A tryptophan on one helix of the target, a flavodoxin domain-containing protein from Acinetobacter, meets both aromatic and polar side chains of an 82-residue helical minibinder.

Target: ALLFFAAPYIDQNAKPWLITYATQTGVAEQLAWSTATSLQEAHQPVQVKSVQQLTEADLQQHEQILFVISTYGTGEAPDLASNFAKKLLKTNLELQHVKYAVLALGSKEYPDTYCSFGHTVDEWLKNNGAKAFFDIIEVDNANPADIQNWNQALVKATKLDLHAVNIEK

Starting binder: ESKYEKFIKLMRKILKKIGTEESEDLLRNLEDNLEAYRDSSSAFNFLKFLFYQFQSYFPSYEYSDEEEEMIEELVELFEEIR

Modelled complex:
């Protein structure tokens, strides 16, 4: 007989979360997966996609989306986000059904372009009618205190008992 | 061979053996993200995500004795990786 797994129950009636990320060095990807597992541990169904994999259908089919977006030092989108930046972000969509949040990664060593791609994504979402759970959260050089702001904002906005989101470096 | 590599190999084998639409979807998700995580410090969260997603899809399926044995081995590997 199959042994029971020691795993969280996933609430099949809960609305699915979509978490998408644009990463330069892997930090955004780490935070996206850590956020995903935190939501799963709170019984939420979750899907994770890089922005390279993101489609218009994904945005039409999800009502709650988290964006974890890294910025190059020059302020541009990472190369792996090129389809997203060149096509989807230049599209006019109807996103009034979407609630979202943006975690923007950058470094204050590049003050002129600090977290600029994350802000570009945030502005695009607002311009297409999406409603933010909370104001964009910026992370300077993977600073743990800044990441804690993300944890706290998610708990406050969702009212879920979420475990802390962390990175290892 | 690391415990992470052992886990991924076993998960792949299990998902191929089960052969349902759900197992094929999870296998695709595993393969699409494997290159990004092979040497990443986020590998544990990726494996945890896969493990939890597997459990959410498959609790109602009847497994063969061989499949149950493989799943038990997967659970042991996951607990060792923690």
């Amino acid at each position: 007989a199959l042994l029971f797994f020691a795993a969280p129950y996933i609430d099949q009636n809960a609305k699915p979360w979509l978490i998408t990320y644009a990463t330069q060095t892997g930090v955004a990807e780490q935070l996206a997966w850590s956020t995903a597992t935190s939501l799963q541990e709170a019984h939420q169904p979750v899907q994770v996609k890089s922005v390279q994999q993101l489609t218009e259908a994904d945005l039409q089919q999800h009502e709650q989306i988290l964006f974890v977006i890294s910025t190059y030092g020059t302020g541009e989108a990472p190369d792996l986000a090129s389809n997203f930046a060149k096509k989807l972000l230049k599209t006019n969509l109807e996103l009034q059904h979407v609630k979202y949040a943006v975690l923007a990664l950058g470094s204050k060593e590049y003050p002129d372009t600090y977290c600029s791609f994350g802000h570009t994504v945030d502005e695009w979402l607002k311009n297409n009618g999406a409603k933010a759970f909370f104001d964009i959260i910026e992370v300077d050089n993977a600073n743990p205190a800044d990441i804690q702001n993300w944890n706290q904002a998610l708990v406050k906005a969702t009212k879920l008992d979420l475990h802390a989101v962390n990175i290892e470096k | 061979e690391s415990k992470y590599e052992k886990f991924i190999k076993l998960m792949r084998k299990i998902l191929k053996k089960i052969g349902t639409e759900e197992s094929e979807d999870l296998l695709r998700n595993l393969e699409d993200n494997l290159e990004a995580y092979r040497d990443s410090s986020s590998a544990f969260n990726f494996l945890k995500f896969l493990f939890y997603q597997f459990q959410s899809y498959f609790p109602s399926y009847e497994y063969s004795d061989e499949e149950e044995e493989m799943i038990e081995e997967l659970v042991e590997l996951f607990e060792e990786i923690r």

Every structure and binding change here comes from computation, not measurement. Each design mutates the binder and is compared with the working design, the best so far.

## Design 1: S41K

Problem: Binder S41, on helix 3, hydrogen-bonds to target Q30 and the backbone of E168. Does S41K improve predicted binding over the starting design?

Solution: Yes, it is an improvement, and becomes the working design. K41 lies against target E168 and K169, while some contacts with the target's N-terminus disappear. Lysine's longer reach may suit this loop, though no salt bridge appears.

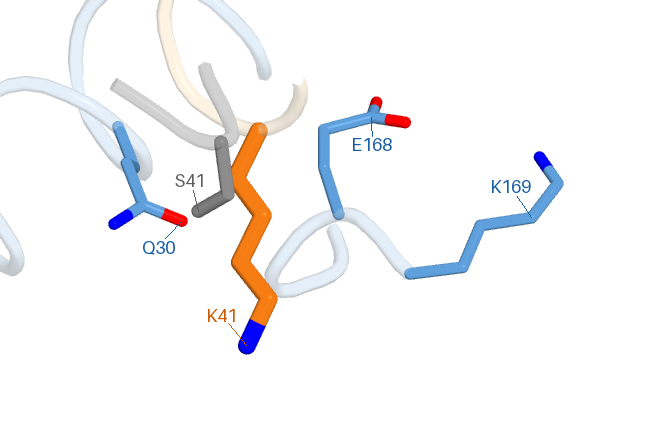
S41K near target Q30, E168 and K169, with the old side chain gray, the new one orange and target residues blue. Dashes in these pictures mark polar contacts in a single prediction; the text follows the consensus of the predictions, so the two can differ.

## Design 2: F49Q+S60F

Problem: Binder F49, on helix 3, nestles among target W33, A36, Q40, V46 and V48; loop residue S60 grazes target F4. How does F49Q+S60F stack up against the working design?

Solution: Far behind in predicted binding, with no reliable placement on the target. Polar glutamine probably suits this largely hydrophobic patch poorly, but the two mutations cannot be separated.

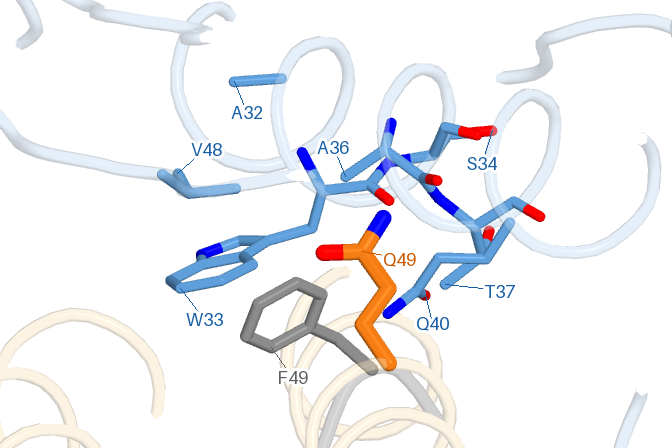
F49Q overlaid on the working design's pose, near target W33, A36, Q40 and V48.

## Design 3: F46Y+K48E

Problem: On helix 3, binder F46 touches target W33, while K48 rests against target T37 and forms a salt bridge with E41. What does F46Y+K48E do to affinity?

Solution: Predicted affinity falls sharply, and the docking becomes uncertain. A glutamate facing target E41 could turn attraction into repulsion, although F46Y may also contribute.

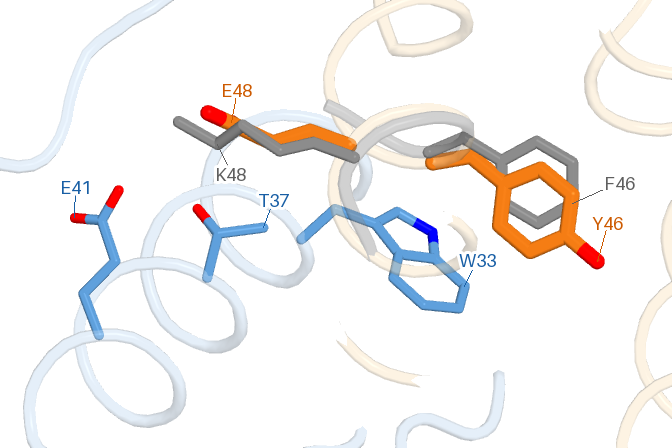
F46Y+K48E beside target W33, T37 and E41.

## Design 4: Y52E

Problem: Binder Y52, on helix 3, spans target A7, P8, Q40 and E41, hydrogen-bonding to E41. How does Y52E change binding?

Solution: It severely erodes predicted binding, leaving no trustworthy complex. The likely cost is removing a broad ring and placing negative charge near target E41.

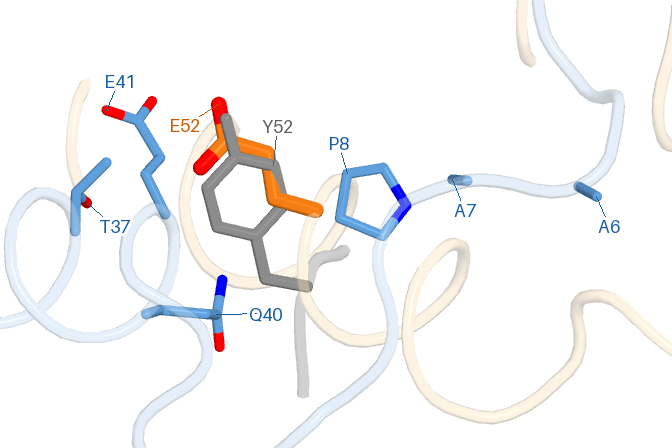
Y52E with target A7, P8, Q40 and E41.

## Design 5: F78V

Problem: Binder F78, on helix 4, makes no lasting contact with the target. Is F78V an improvement?

Solution: No, it is predicted to be a large step backward, without a dependable binding mode. Interface contacts do not explain this; the ring may support the binder's own fold.

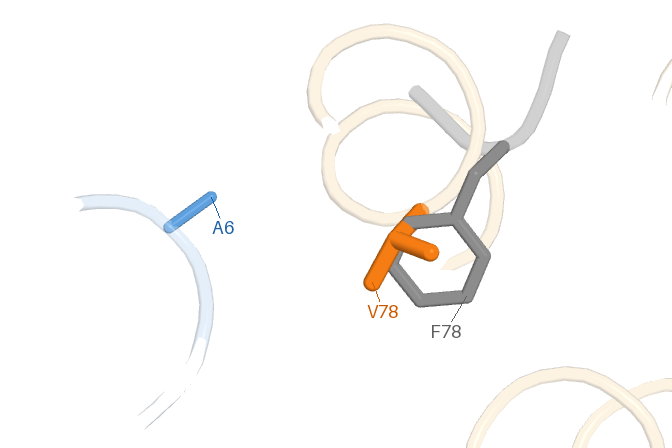
F78V shown with target A6.

## Design 6: F49L

Problem: Binder F49 sits between target W33 and the strand bearing V46 and V48. How does F49L compare with the working design?

Solution: Its predicted binding is far behind, and its position on the target is unresolved. Leucine is hydrophobic too, so the patch seems to need the size or flatness of a ring.

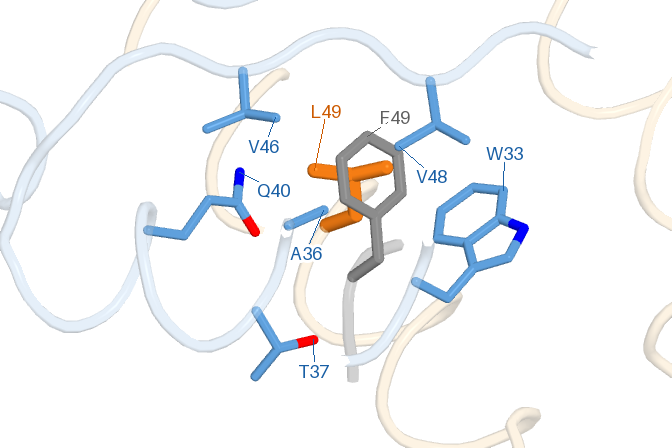
F49L among target W33, A36, Q40, V46 and V48.

## Design 7: F49L+F58L+I71L

Problem: Binder F49 occupies the patch beside target W33, F58 on helix 3 has no regular target contact, and I71 on helix 4 touches target L3. What effect does F49L+F58L+I71L have on affinity?

Solution: Computed affinity drops steeply, and no convincing complex forms. F49L alone does the same, so the added leucines bring no rescue, and their own effects remain unknown.

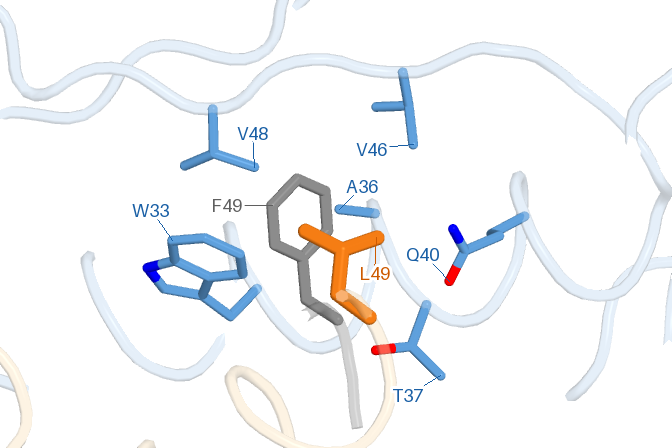
F49L from the triple mutant, near target W33, A36, V46 and V48.

## Design 8: N45Y

Problem: Binder N45, on helix 3, touches target W33 and S34. What does N45Y do to binding?

Solution: It boosts predicted binding and joins S41K in the working design. Y45 keeps both neighbors and adds target Q30 and E168. The ring probably covers more surface between the target's helix and its C-terminal loop.

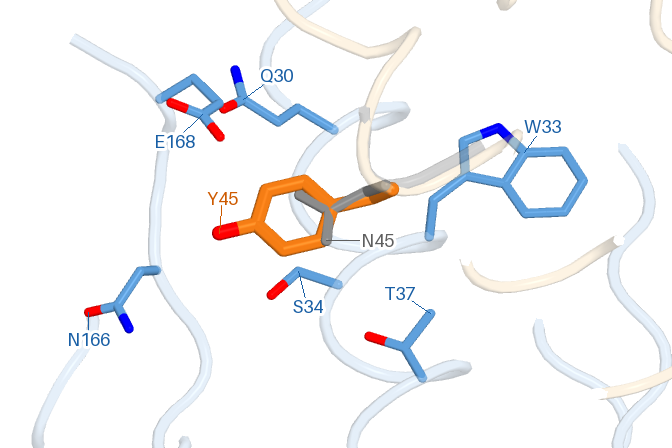
N45Y with target Q30, W33, S34 and E168.

## Design 9: Y52M

Problem: Binder Y52 now contacts target A7, P8, T37, Q40 and E41, still hydrogen-bonding to E41. Does Y52M improve on the working design?

Solution: No, the prediction is a step backward. M52 retains only target Q40 and E41, without the hydrogen bond, and neighboring contacts shift. As with glutamate, losing tyrosine's breadth and hydroxyl is the likely cause.

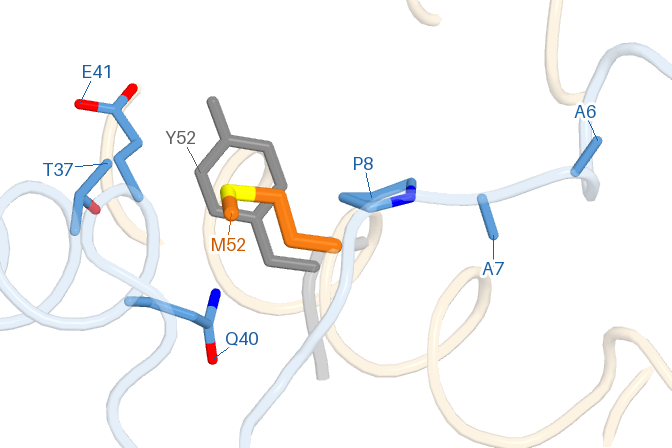
Y52M beside target A7, P8, T37, Q40 and E41.

## Design 10: D32E+Q55F

Problem: The backbone of binder D32, on helix 2, hydrogen-bonds to target Q53. Binder Q55, on helix 3, touches target F4 and A7 and hydrogen-bonds to the F4 backbone. Where does D32E+Q55F stand against the working design?

Solution: Ahead in predicted binding, so both mutations carry forward. E32 only brushes target Q53, F55 lies against F4 and A7, and binder F51 gains target A6. A ring plausibly suits this nonpolar stretch, but neither mutation is tested alone.

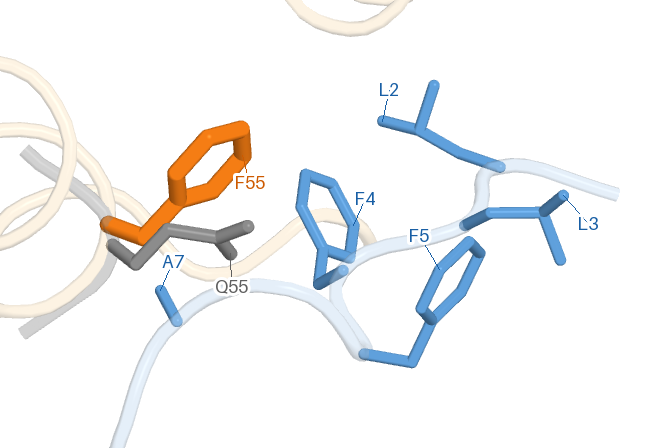
Q55F near target F4, F5 and A7.

## Design 11: S56N

Problem: Binder S56, on helix 3, touches I10 in a target loop. How does S56N affect affinity?

Solution: There is no discernible effect on predicted affinity, and serine stays. N56 keeps I10 and adds a hydrogen bond to target Q12, while binder N33 loses target W33. These changes may offset each other.

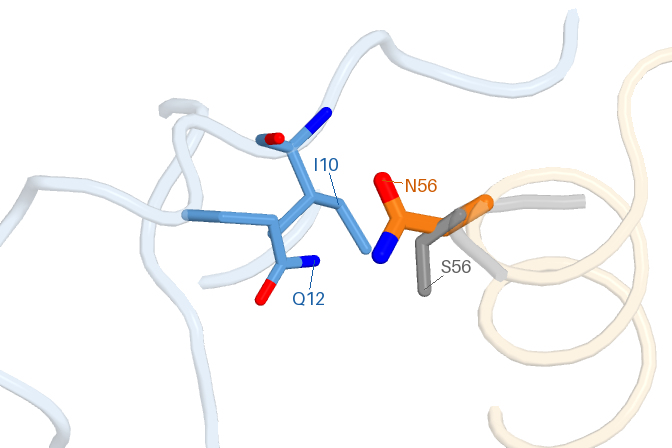
S56N with target I10 and Q12.

## Design 12: S60Y

Problem: Binder S60, in the loop after helix 3, has no persistent target contact. How does S60Y alter binding?

Solution: It leaves predicted binding about as it is, and is not kept. Y60 reaches target L3, with some reshuffling around binder K41, F44 and Y45. This peripheral contact apparently adds little.

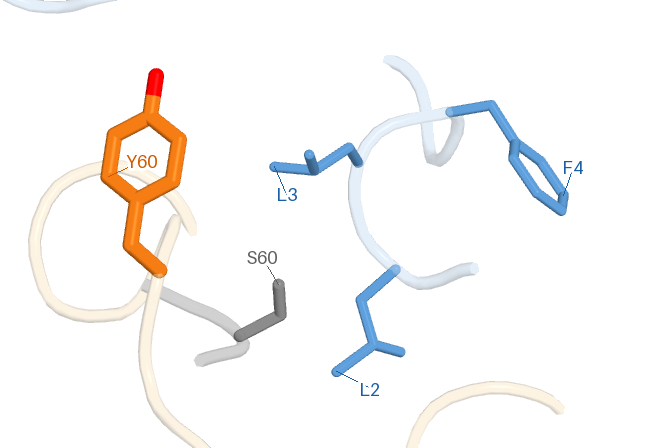
S60Y near target L2, L3 and F4.

## Design 13: K41P

Problem: Binder K41 now only skims target Q30 and E168. Is K41P an improvement?

Solution: No, modelled binding takes a step backward. P41 touches target E168, while binder F44 loses that contact and others appear nearby. The contacts offer no clear explanation; proline may constrain the helix and lacks lysine's reach and charge.

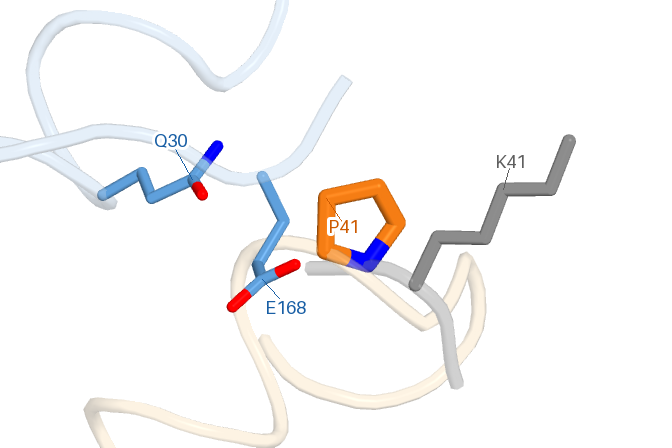
K41P beside target Q30 and E168.

## Design 14: F46K+F49Y+P59R

Problem: Binder F46 touches target W33, F49 contacts W33, A36, Q40, V46 and V48, and loop residue P59 has no stable target partner. How does F46K+F49Y+P59R measure up to the working design?

Solution: It comes out ahead in predicted binding, and all three mutations are kept. K46 still touches target W33 and forms a salt bridge with E29. Y49 retains its neighbors except V48, and hydrogen-bonds to the V46 backbone and, through its own backbone, to Q40. R59 hydrogen-bonds to the backbone of target A7 and P8, and binder S56 to target Q12. Adding polar partners while preserving the ring at 49 probably helps, though no single mutation can be credited.

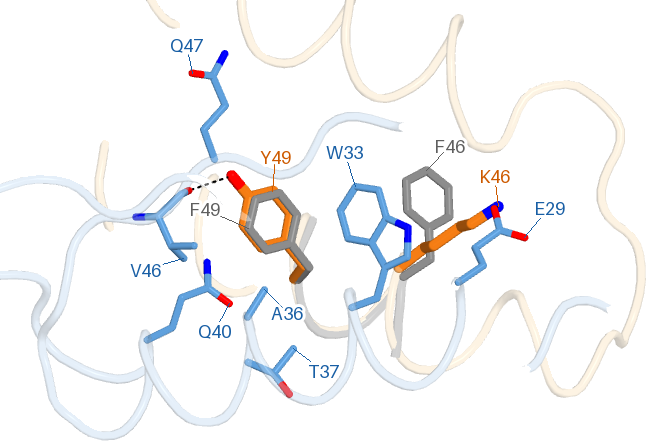
F46K and F49Y with target E29, W33, Q40 and V46.

## Design 15: V75A

Problem: Binder V75, on helix 4, lightly contacts target L3 and A6. What is the effect of V75A on affinity?

Solution: Predicted affinity decreases, so valine stays. A75 has no consistent target contact, and binder K41, Y45 and Y49 lose contacts while S42 gains one. Valine may help hold the helices in position.

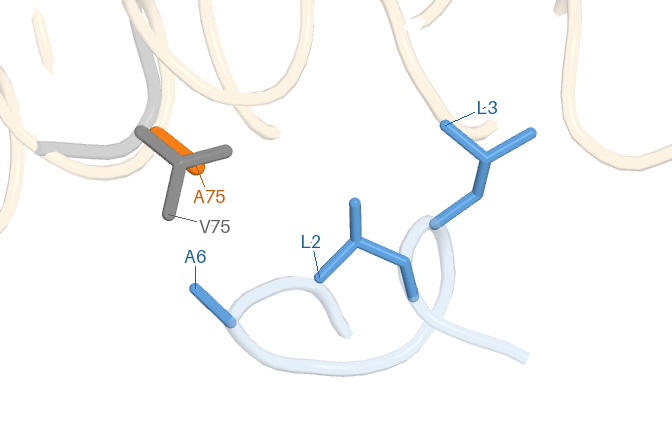
V75A near target L2, L3 and A6.

## What the target wants

The best design is design 14, carrying D32E+S41K+N45Y+F46K+F49Y+Q55F+P59R. It has a confidently modelled interface and far better predicted binding than the start.

Final binder: ESKYEKFIKLMRKILKKIGTEESEDLLRNLEENLEAYRDSKSAFYKLKYLFYQFFSYFRSYEYSDEEEEMIEELVELFEEIR

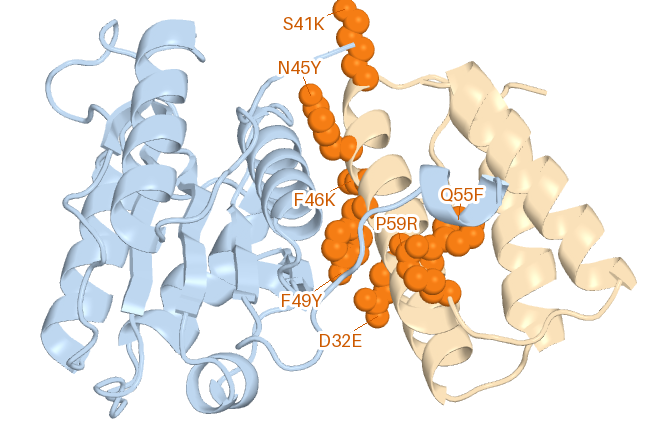
The final complex, with the target pale blue, the binder pale orange and the mutated side chains as orange spheres.

The predictions favor a row of aromatic residues on binder helix 3: tyrosine at 45 against target W33 and S34, phenylalanine or tyrosine at 49 between W33 and V46, and tyrosine at 52 bridging P8 and E41. Around them, they favor lysine at 41 near the target's C-terminal loop, and lysines at 46 and 48 opposite target E29 and E41. The evidence for K46, K48, F55 and R59 comes only from combined mutations.

They disfavor losing the ring at 49 or 52, proline at 41 and, probably, acidic side chains facing target E41. Binder F78 and V75 appear best left at full size despite little direct contact, while the extra contacts from S56N and S60Y bring no predicted gain.